# Designing a minibinder for a winged helix-turn-helix regulator

The target is a winged helix-turn-helix transcriptional regulator from a Chloroflexota bacterium.

Target sequence: MKQPGREISLLFDLFVLNQRVRRLMAAALADVGLRADEYAVYSLLLEQAPLTASEMARRMGMPLTTVLDYLRVMDDRRHLRRERHPRDGRAQQLSLTMAGLTEQRRTNRAWEVMRVNLERSLPIPVKDVRRALQALDDAVVEALAKIEAEATGAG

Starting binder: NEEKIKILKKELDELEKMFEEYLDELEDVEDSGDNDEEKEEIEKKLEKVTMEILKVRQELREAQ

Predicted structure:
Amino acid sequence: MKQPGREISLLFDLFVLNQRVRRLMAAALADVGLRADEYAVYSLLLEQAPLTASEMARRMGMPLTTVLDYLRVMDDRRHLRRERHPRDGRAQQLSLTMAGLTEQRRTNRAWEVMRVNLERSLPIPVKDVRRALQALDDAVVEALAKIEAEATGAG
Amino acid sequence: NEEKIKILKKELDELEKMFEEYLDELEDVEDSGDNDEEKEEIEKKLEKVTMEILKVRQELREAQ
Repeated sequence: MKQPGREISLLFDLFVLNQRVRRLMAAALADVGLRADEYAVYSLLLEQAPLTASEMARRMGMPLTTVLDYLRVMDDRRHLRRERHPRDGRAQQLSLTMAGLTEQRRTNRAWEVMRVNLERSLPIPVKDVRRALQALDDAVVEALAKIEAEATGAG
Repeated sequence: NEEKIKILKKELDELEKMFEEYLDELEDVEDSGDNDEEKEEIEKKLEKVTMEILKVRQELREAQ
């Protein structure tokens, strides 16, 4: 179906979609202990621990300070295990405690219900949607690089 | 090497199923209330499975 009144911008469509997706995720996770952003951090640790905070920042595409804020909350919840890094005594290797894994698993149950239901509602194959999203992501990355190069005065 | 990865993935799947089953059991006990000894036993099982999951995930990453 087409929306004839929405020819002004693909970016406006993305803005609206993003707001709706955020609302969907919040609704799906309303009764569990992690927000979607926290679930992503916990899931990274479940799948790829042990990790240092710097490795987490790189893999998540986040500033280190943002990662440290998540880790502080996880410490307060007793969801984080810290061990000395075997090759760099200043670094700590991070993983989930049993309590952290429990919370990740409870959240995963709600997340998977939402994901399955959403993907079943698609009128085209998931792979085609992923391909379109990847193409858009590539274009956004290129556009950002151009803007950032102009802001530094290189051109 | 590929055979080792398949074995580790199967082991991981079984451990994650065990965790889910123990977690379901824990939630049932918590809903019933008044069962601290049973809760503690299940939590010990969850802790052991958690440590095994972390170990197997590390081995899987190293085998790649």

All structures and binding outcomes here are computed, not measured.

## E20→Q/R57→E

Q: Would E20→Q/R57→E bind better or worse than the starting baseline?

A: Worse, by prediction. In the baseline, E20 on the binder's first helix forms salt bridges with target R105 and R109, while R57 on its second helix hydrogen-bonds to the target's L46 backbone. Removing one charge and reversing the other leaves no reliable pose, and either could be responsible.

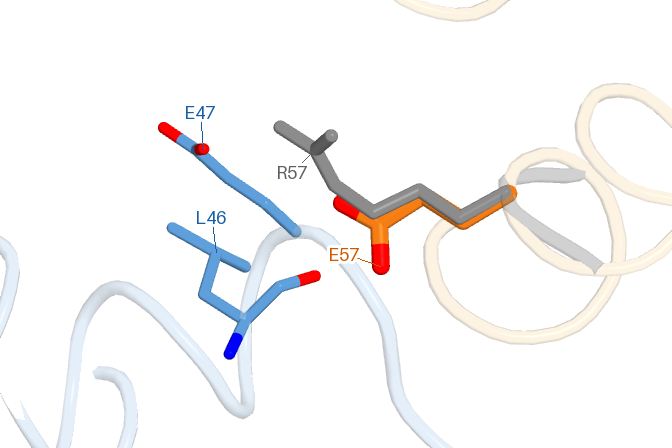
R57→E overlaid on the baseline pose near target L46 and E47, with the old side chain gray, the new one orange and target residues blue. These views use one predicted model apiece and draw its polar contacts as dashes; the text counts only contacts that most of the models share.

## L23→F

Q: What happens to binding with L23→F?

A: Predicted binding weakens. The first-helix leucine lies against target R106 and R109. The variant cannot be placed confidently, so the larger ring may not fit this arrangement.

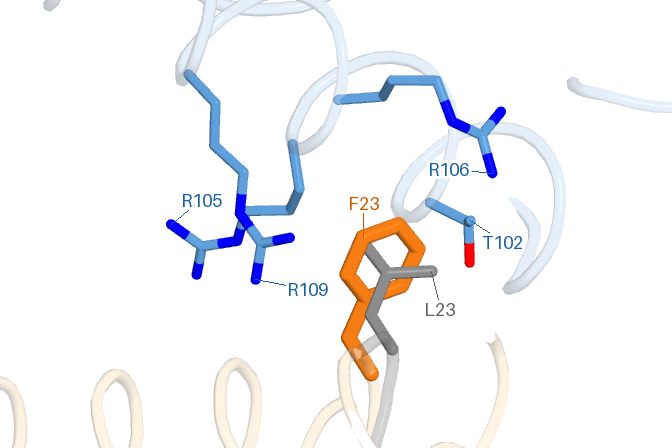
L23→F beside target T102, R105, R106 and R109.

## L46→A/R57→P

Q: How does L46→A/R57→P affect binding strength?

A: Computed strength falls sharply, and the pose becomes uncertain. Alanine shortens the binder's L46, which meets target M98. Proline removes R57's hydrogen-bonding side chain and may also distort the second helix.

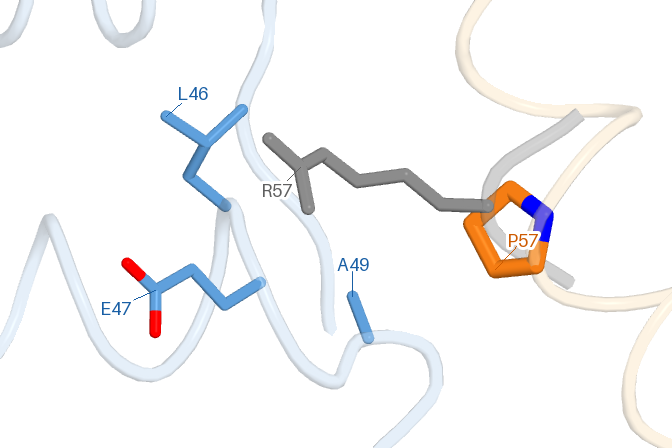
R57→P overlaid on the baseline pose near target L46, E47 and A49.

## E20→S/I53→L

Q: Would E20→S/I53→L improve on the baseline?

A: No, it is a predicted setback, without a dependable pose. Serine cannot keep E20's salt bridges to target R105 and R109. The second-helix I53 only grazes target L46 and L101, so the lost charge is the likelier cause, though neither change is isolated.

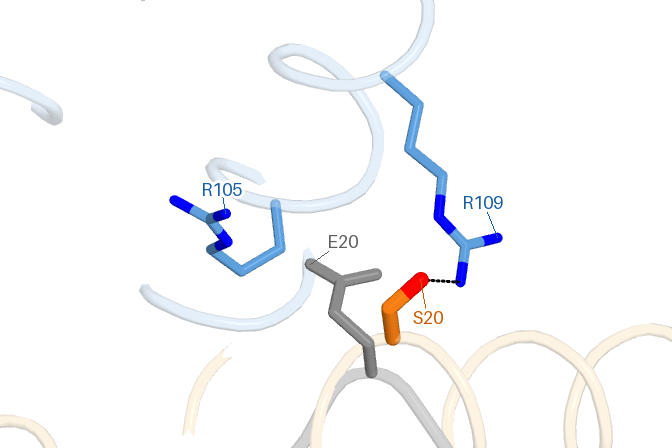
E20→S beside target R105 and R109.

## F19→L

Q: Does F19→L push affinity up or down?

A: Down, in the model. The first-helix ring rests against target L101, T102 and R105. Leucine is hydrophobic but smaller and probably covers this patch less well, though the resulting pose is too uncertain to tell.

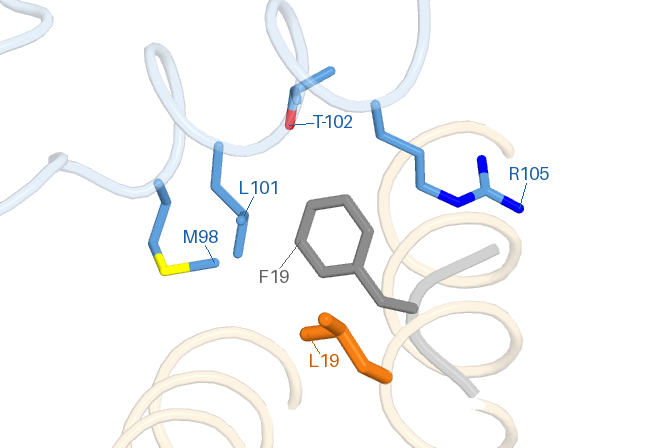
F19→L beside target M98, L101, T102 and R105.

## R57→I

Q: What is the verdict on R57→I?

A: Strongly unfavourable; predicted binding drops, and no convincing pose emerges. The binder's arginine lies along target L46 and E47 and hydrogen-bonds to the backbone there. Isoleucine has neither the reach nor the donor groups, which suggests why this change alone costs so much.

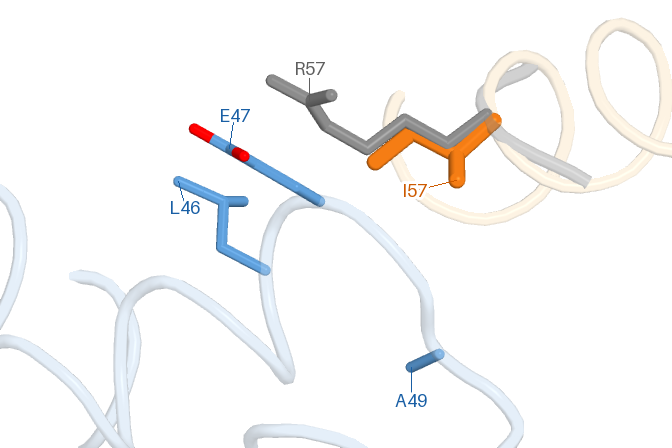
R57→I overlaid on the baseline pose near target L46, E47 and A49.

## E20→D/D24→S

Q: Would E20→D/D24→S bind better or worse than the baseline?

A: Better, by prediction, and it becomes the baseline. Both first-helix positions give up salt bridges to target R109, but D20 keeps the one to R105. Binder L54 gains contact with target A49, and binder R61 gains a hydrogen bond to the target's P50 backbone. These gains may outweigh the losses, but neither change can be credited alone.

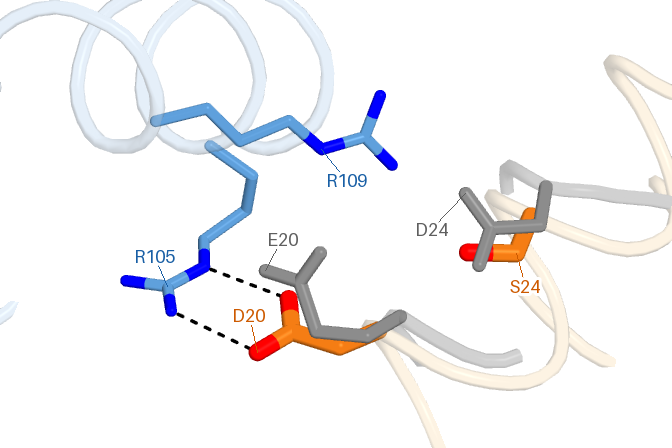
E20→D/D24→S beside target R105 and R109.

## T50→Y

Q: What happens to binding with T50→Y?

A: Predicted binding improves, giving a new baseline. The second-helix threonine touches target M98 and L101, whereas tyrosine reaches target L46 and the pose shifts. Binder L23, E47 and L54 gain contacts with target R105, M98 and P50, respectively. Binder F19 leaves target T102 and R105, and D20 loses its salt bridge. The larger side chain appears to seat the binder more favourably overall.

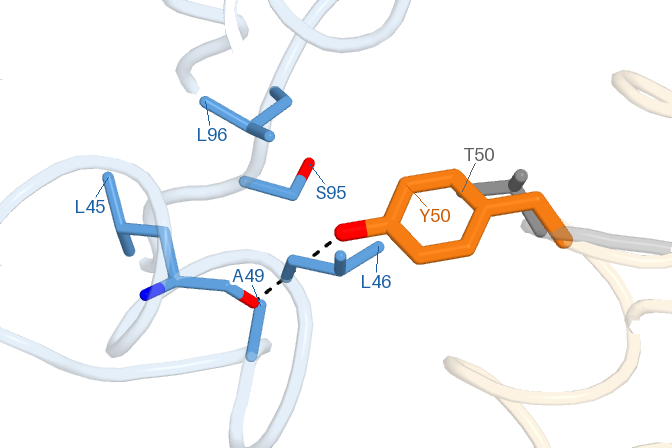
T50→Y near target L45, L46, A49, S95 and L96, with the old binder overlaid on the new pose.

## D31→P/L46→M

Q: How does D31→P/L46→M affect binding strength?

A: Computed strength decreases greatly. Binder position 46 keeps target M98 but loses L101, which binder Y50 now touches. Position 31 makes no lasting target contact either way. These small differences hardly explain the drop; proline may disturb the first helix.

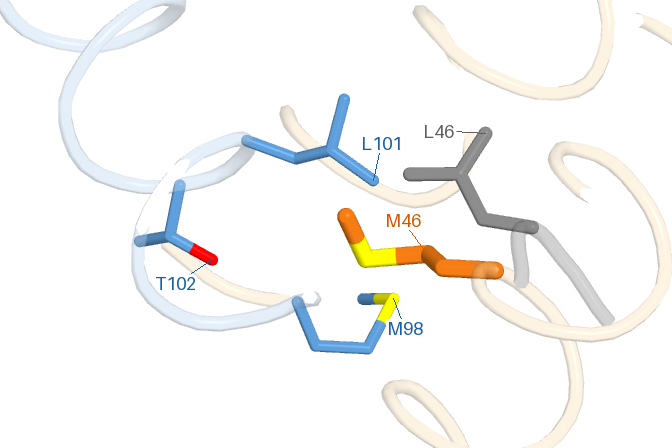
L46→M beside target M98, L101 and T102.

## E47→M/Y50→I

Q: Would E47→M/Y50→I improve on the baseline?

A: No, it is a large predicted setback, with no trustworthy pose. On the second helix, methionine cannot keep E47's salt bridge to target R81, and isoleucine lacks the ring that reaches target L46. This design cannot separate the two effects.

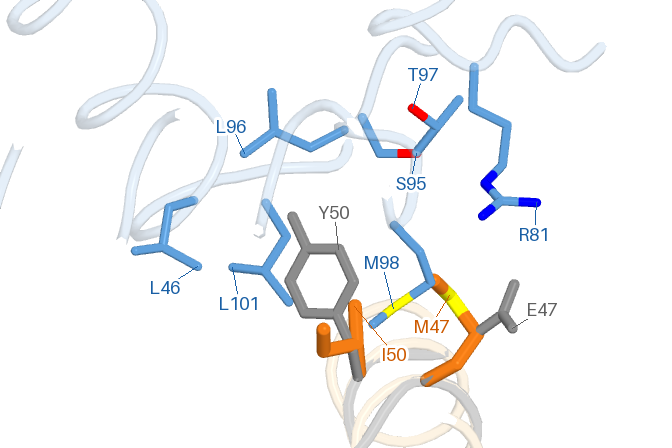
E47→M/Y50→I overlaid on the baseline pose near target L46, R81, S95, M98 and L101.

## L23→F

Q: On the current baseline, does L23→F push affinity up or down?

A: Up, in the model, and the change is kept. The binder's leucine touches target R105, and phenylalanine adds L101. Binder E27 now lies against target R105, while binder Y50 meets target S95 and hydrogen-bonds to the L96 backbone. The same change hurts the starting design, so the shifted pose probably makes room for the ring.

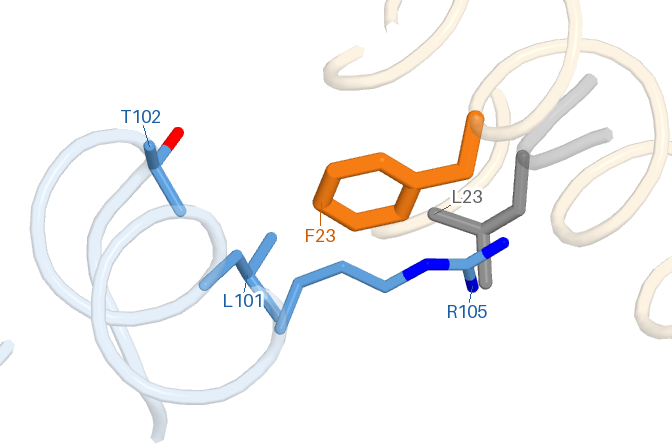
L23→F beside target L101, T102 and R105.

## L54→P

Q: What is the verdict on L54→P?

A: Very unfavourable for predicted binding. The second-helix leucine nestles against target A49, P50 and S95, but proline only brushes A49 and P50. Binder Y50 trades target S95 for M98, and E27 loses its hold on target R105. Lost hydrophobic contact and a strained helix are both plausible causes.

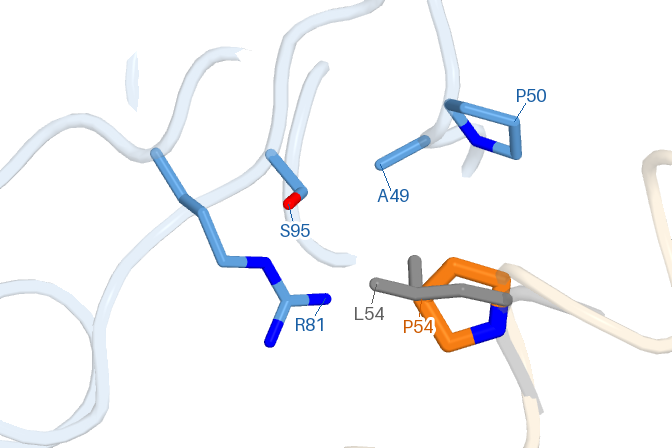
L54→P beside target A49, P50, R81 and S95.

## E43→R/Y50→S

Q: Would E43→R/Y50→S bind better or worse than the baseline?

A: Far worse, by prediction, and its placement is unreliable. The second-helix E43 scarcely meets target M98, whereas Y50 contacts target S95, L101 and the L96 backbone. Losing the tyrosine is the likelier cause, though the charge reversal may contribute.

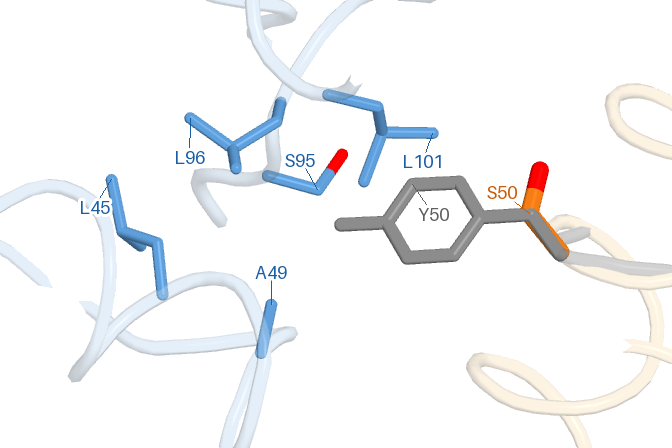
Y50→S overlaid on the baseline pose near target S95, L96 and L101.

## N35→S/E47→M

Q: What happens to binding with N35→S/E47→M?

A: Predicted binding improves, and this becomes the baseline. Binder position 47 gives up its salt bridge to target R81 but stays against M98, a suitably hydrophobic partner for methionine. Binder F23 gains target M98, and binder E62 reaches target R87. Position 35, in the binder's loop, has no steady contact but may still contribute. The result points to Y50→I as the likelier problem in E47→M/Y50→I.

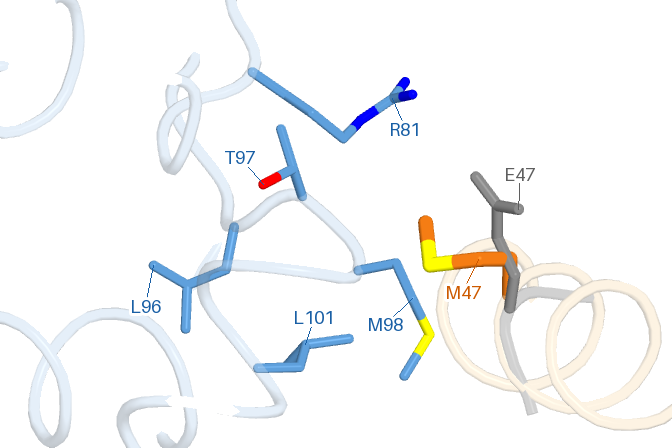
E47→M beside target R81, M98 and L101.

## E27→A

Q: How does E27→A affect binding strength?

A: Computed strength decreases. The first-helix glutamate forms salt bridges with target R105 and R109, while alanine merely skims R105. Binder E30 pairs with R105 instead, but apparently cannot compensate: D20 also loses its salt bridge, and F23 slips off target M98 and T102.

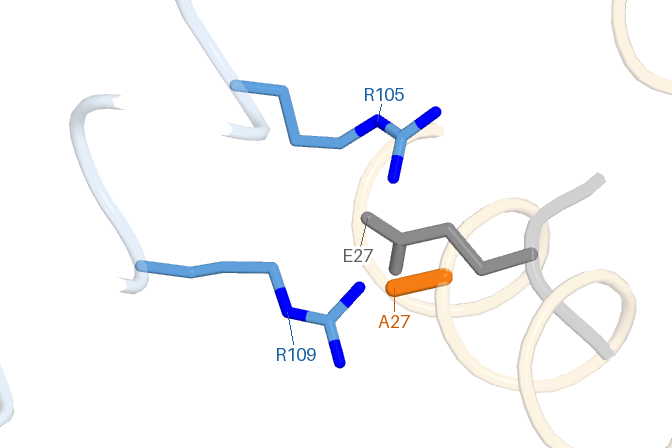
E27→A beside target R105 and R109.

## L26→A/R61→K

Q: Would L26→A/R61→K improve on the baseline?

A: No, it is a major predicted setback. On the second helix, R61 hydrogen-bonds to the backbone of target Q48 and P50. Lysine keeps P50 and pairs with target E55, but loses Q48. On the first helix, position 26 goes from grazing target M98 to touching R105. Binder E30 and D31 gain salt bridges, but D20 loses its own, and F19 and F23 lose target L101 and M98, respectively. The new charge pairs seem a poor trade, though neither change is isolated.

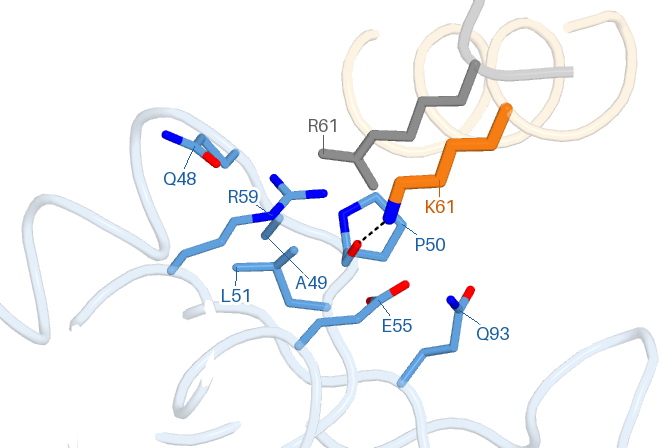
R61→K beside target Q48, P50, E55 and R59.

## The best design

The best design carries E20→D/L23→F/D24→S/N35→S/E47→M/T50→Y. It is predicted to bind far better than the starting design, with a confidently modelled interface.

Final binder: NEEKIKILKKELDELEKMFDEYFSELEDVEDSGDSDEEKEEIEKKLMKVYMEILKVRQELREAQ

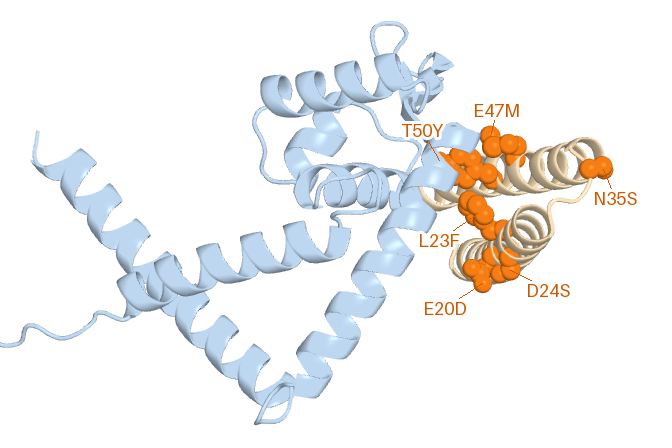
The final complex, with the target pale blue, the binder pale orange and side chains that differ from the start as orange spheres.

## What this target wants from a binder

The predictions favour large hydrophobic side chains around target M98 and L101, supplied by binder F19, F23, L46, M47 and Y50. Tyrosine suits position 50, where it also hydrogen-bonds to the target's L96 backbone. Phenylalanine at 23 helps only in the later, shifted pose.

Acidic side chains are favoured at binder positions 20 and 27, facing target R105 and R109. Near target residues 46–50, the predictions favour binder L54 for hydrophobic contact and R57, and probably R61, for backbone hydrogen bonds.

They disfavour prolines in the helices, smaller side chains at binder positions 19 and 50, and replacing R57. Extra salt bridges do not guarantee better predicted binding, and those at binder positions 24 and 47 appear dispensable.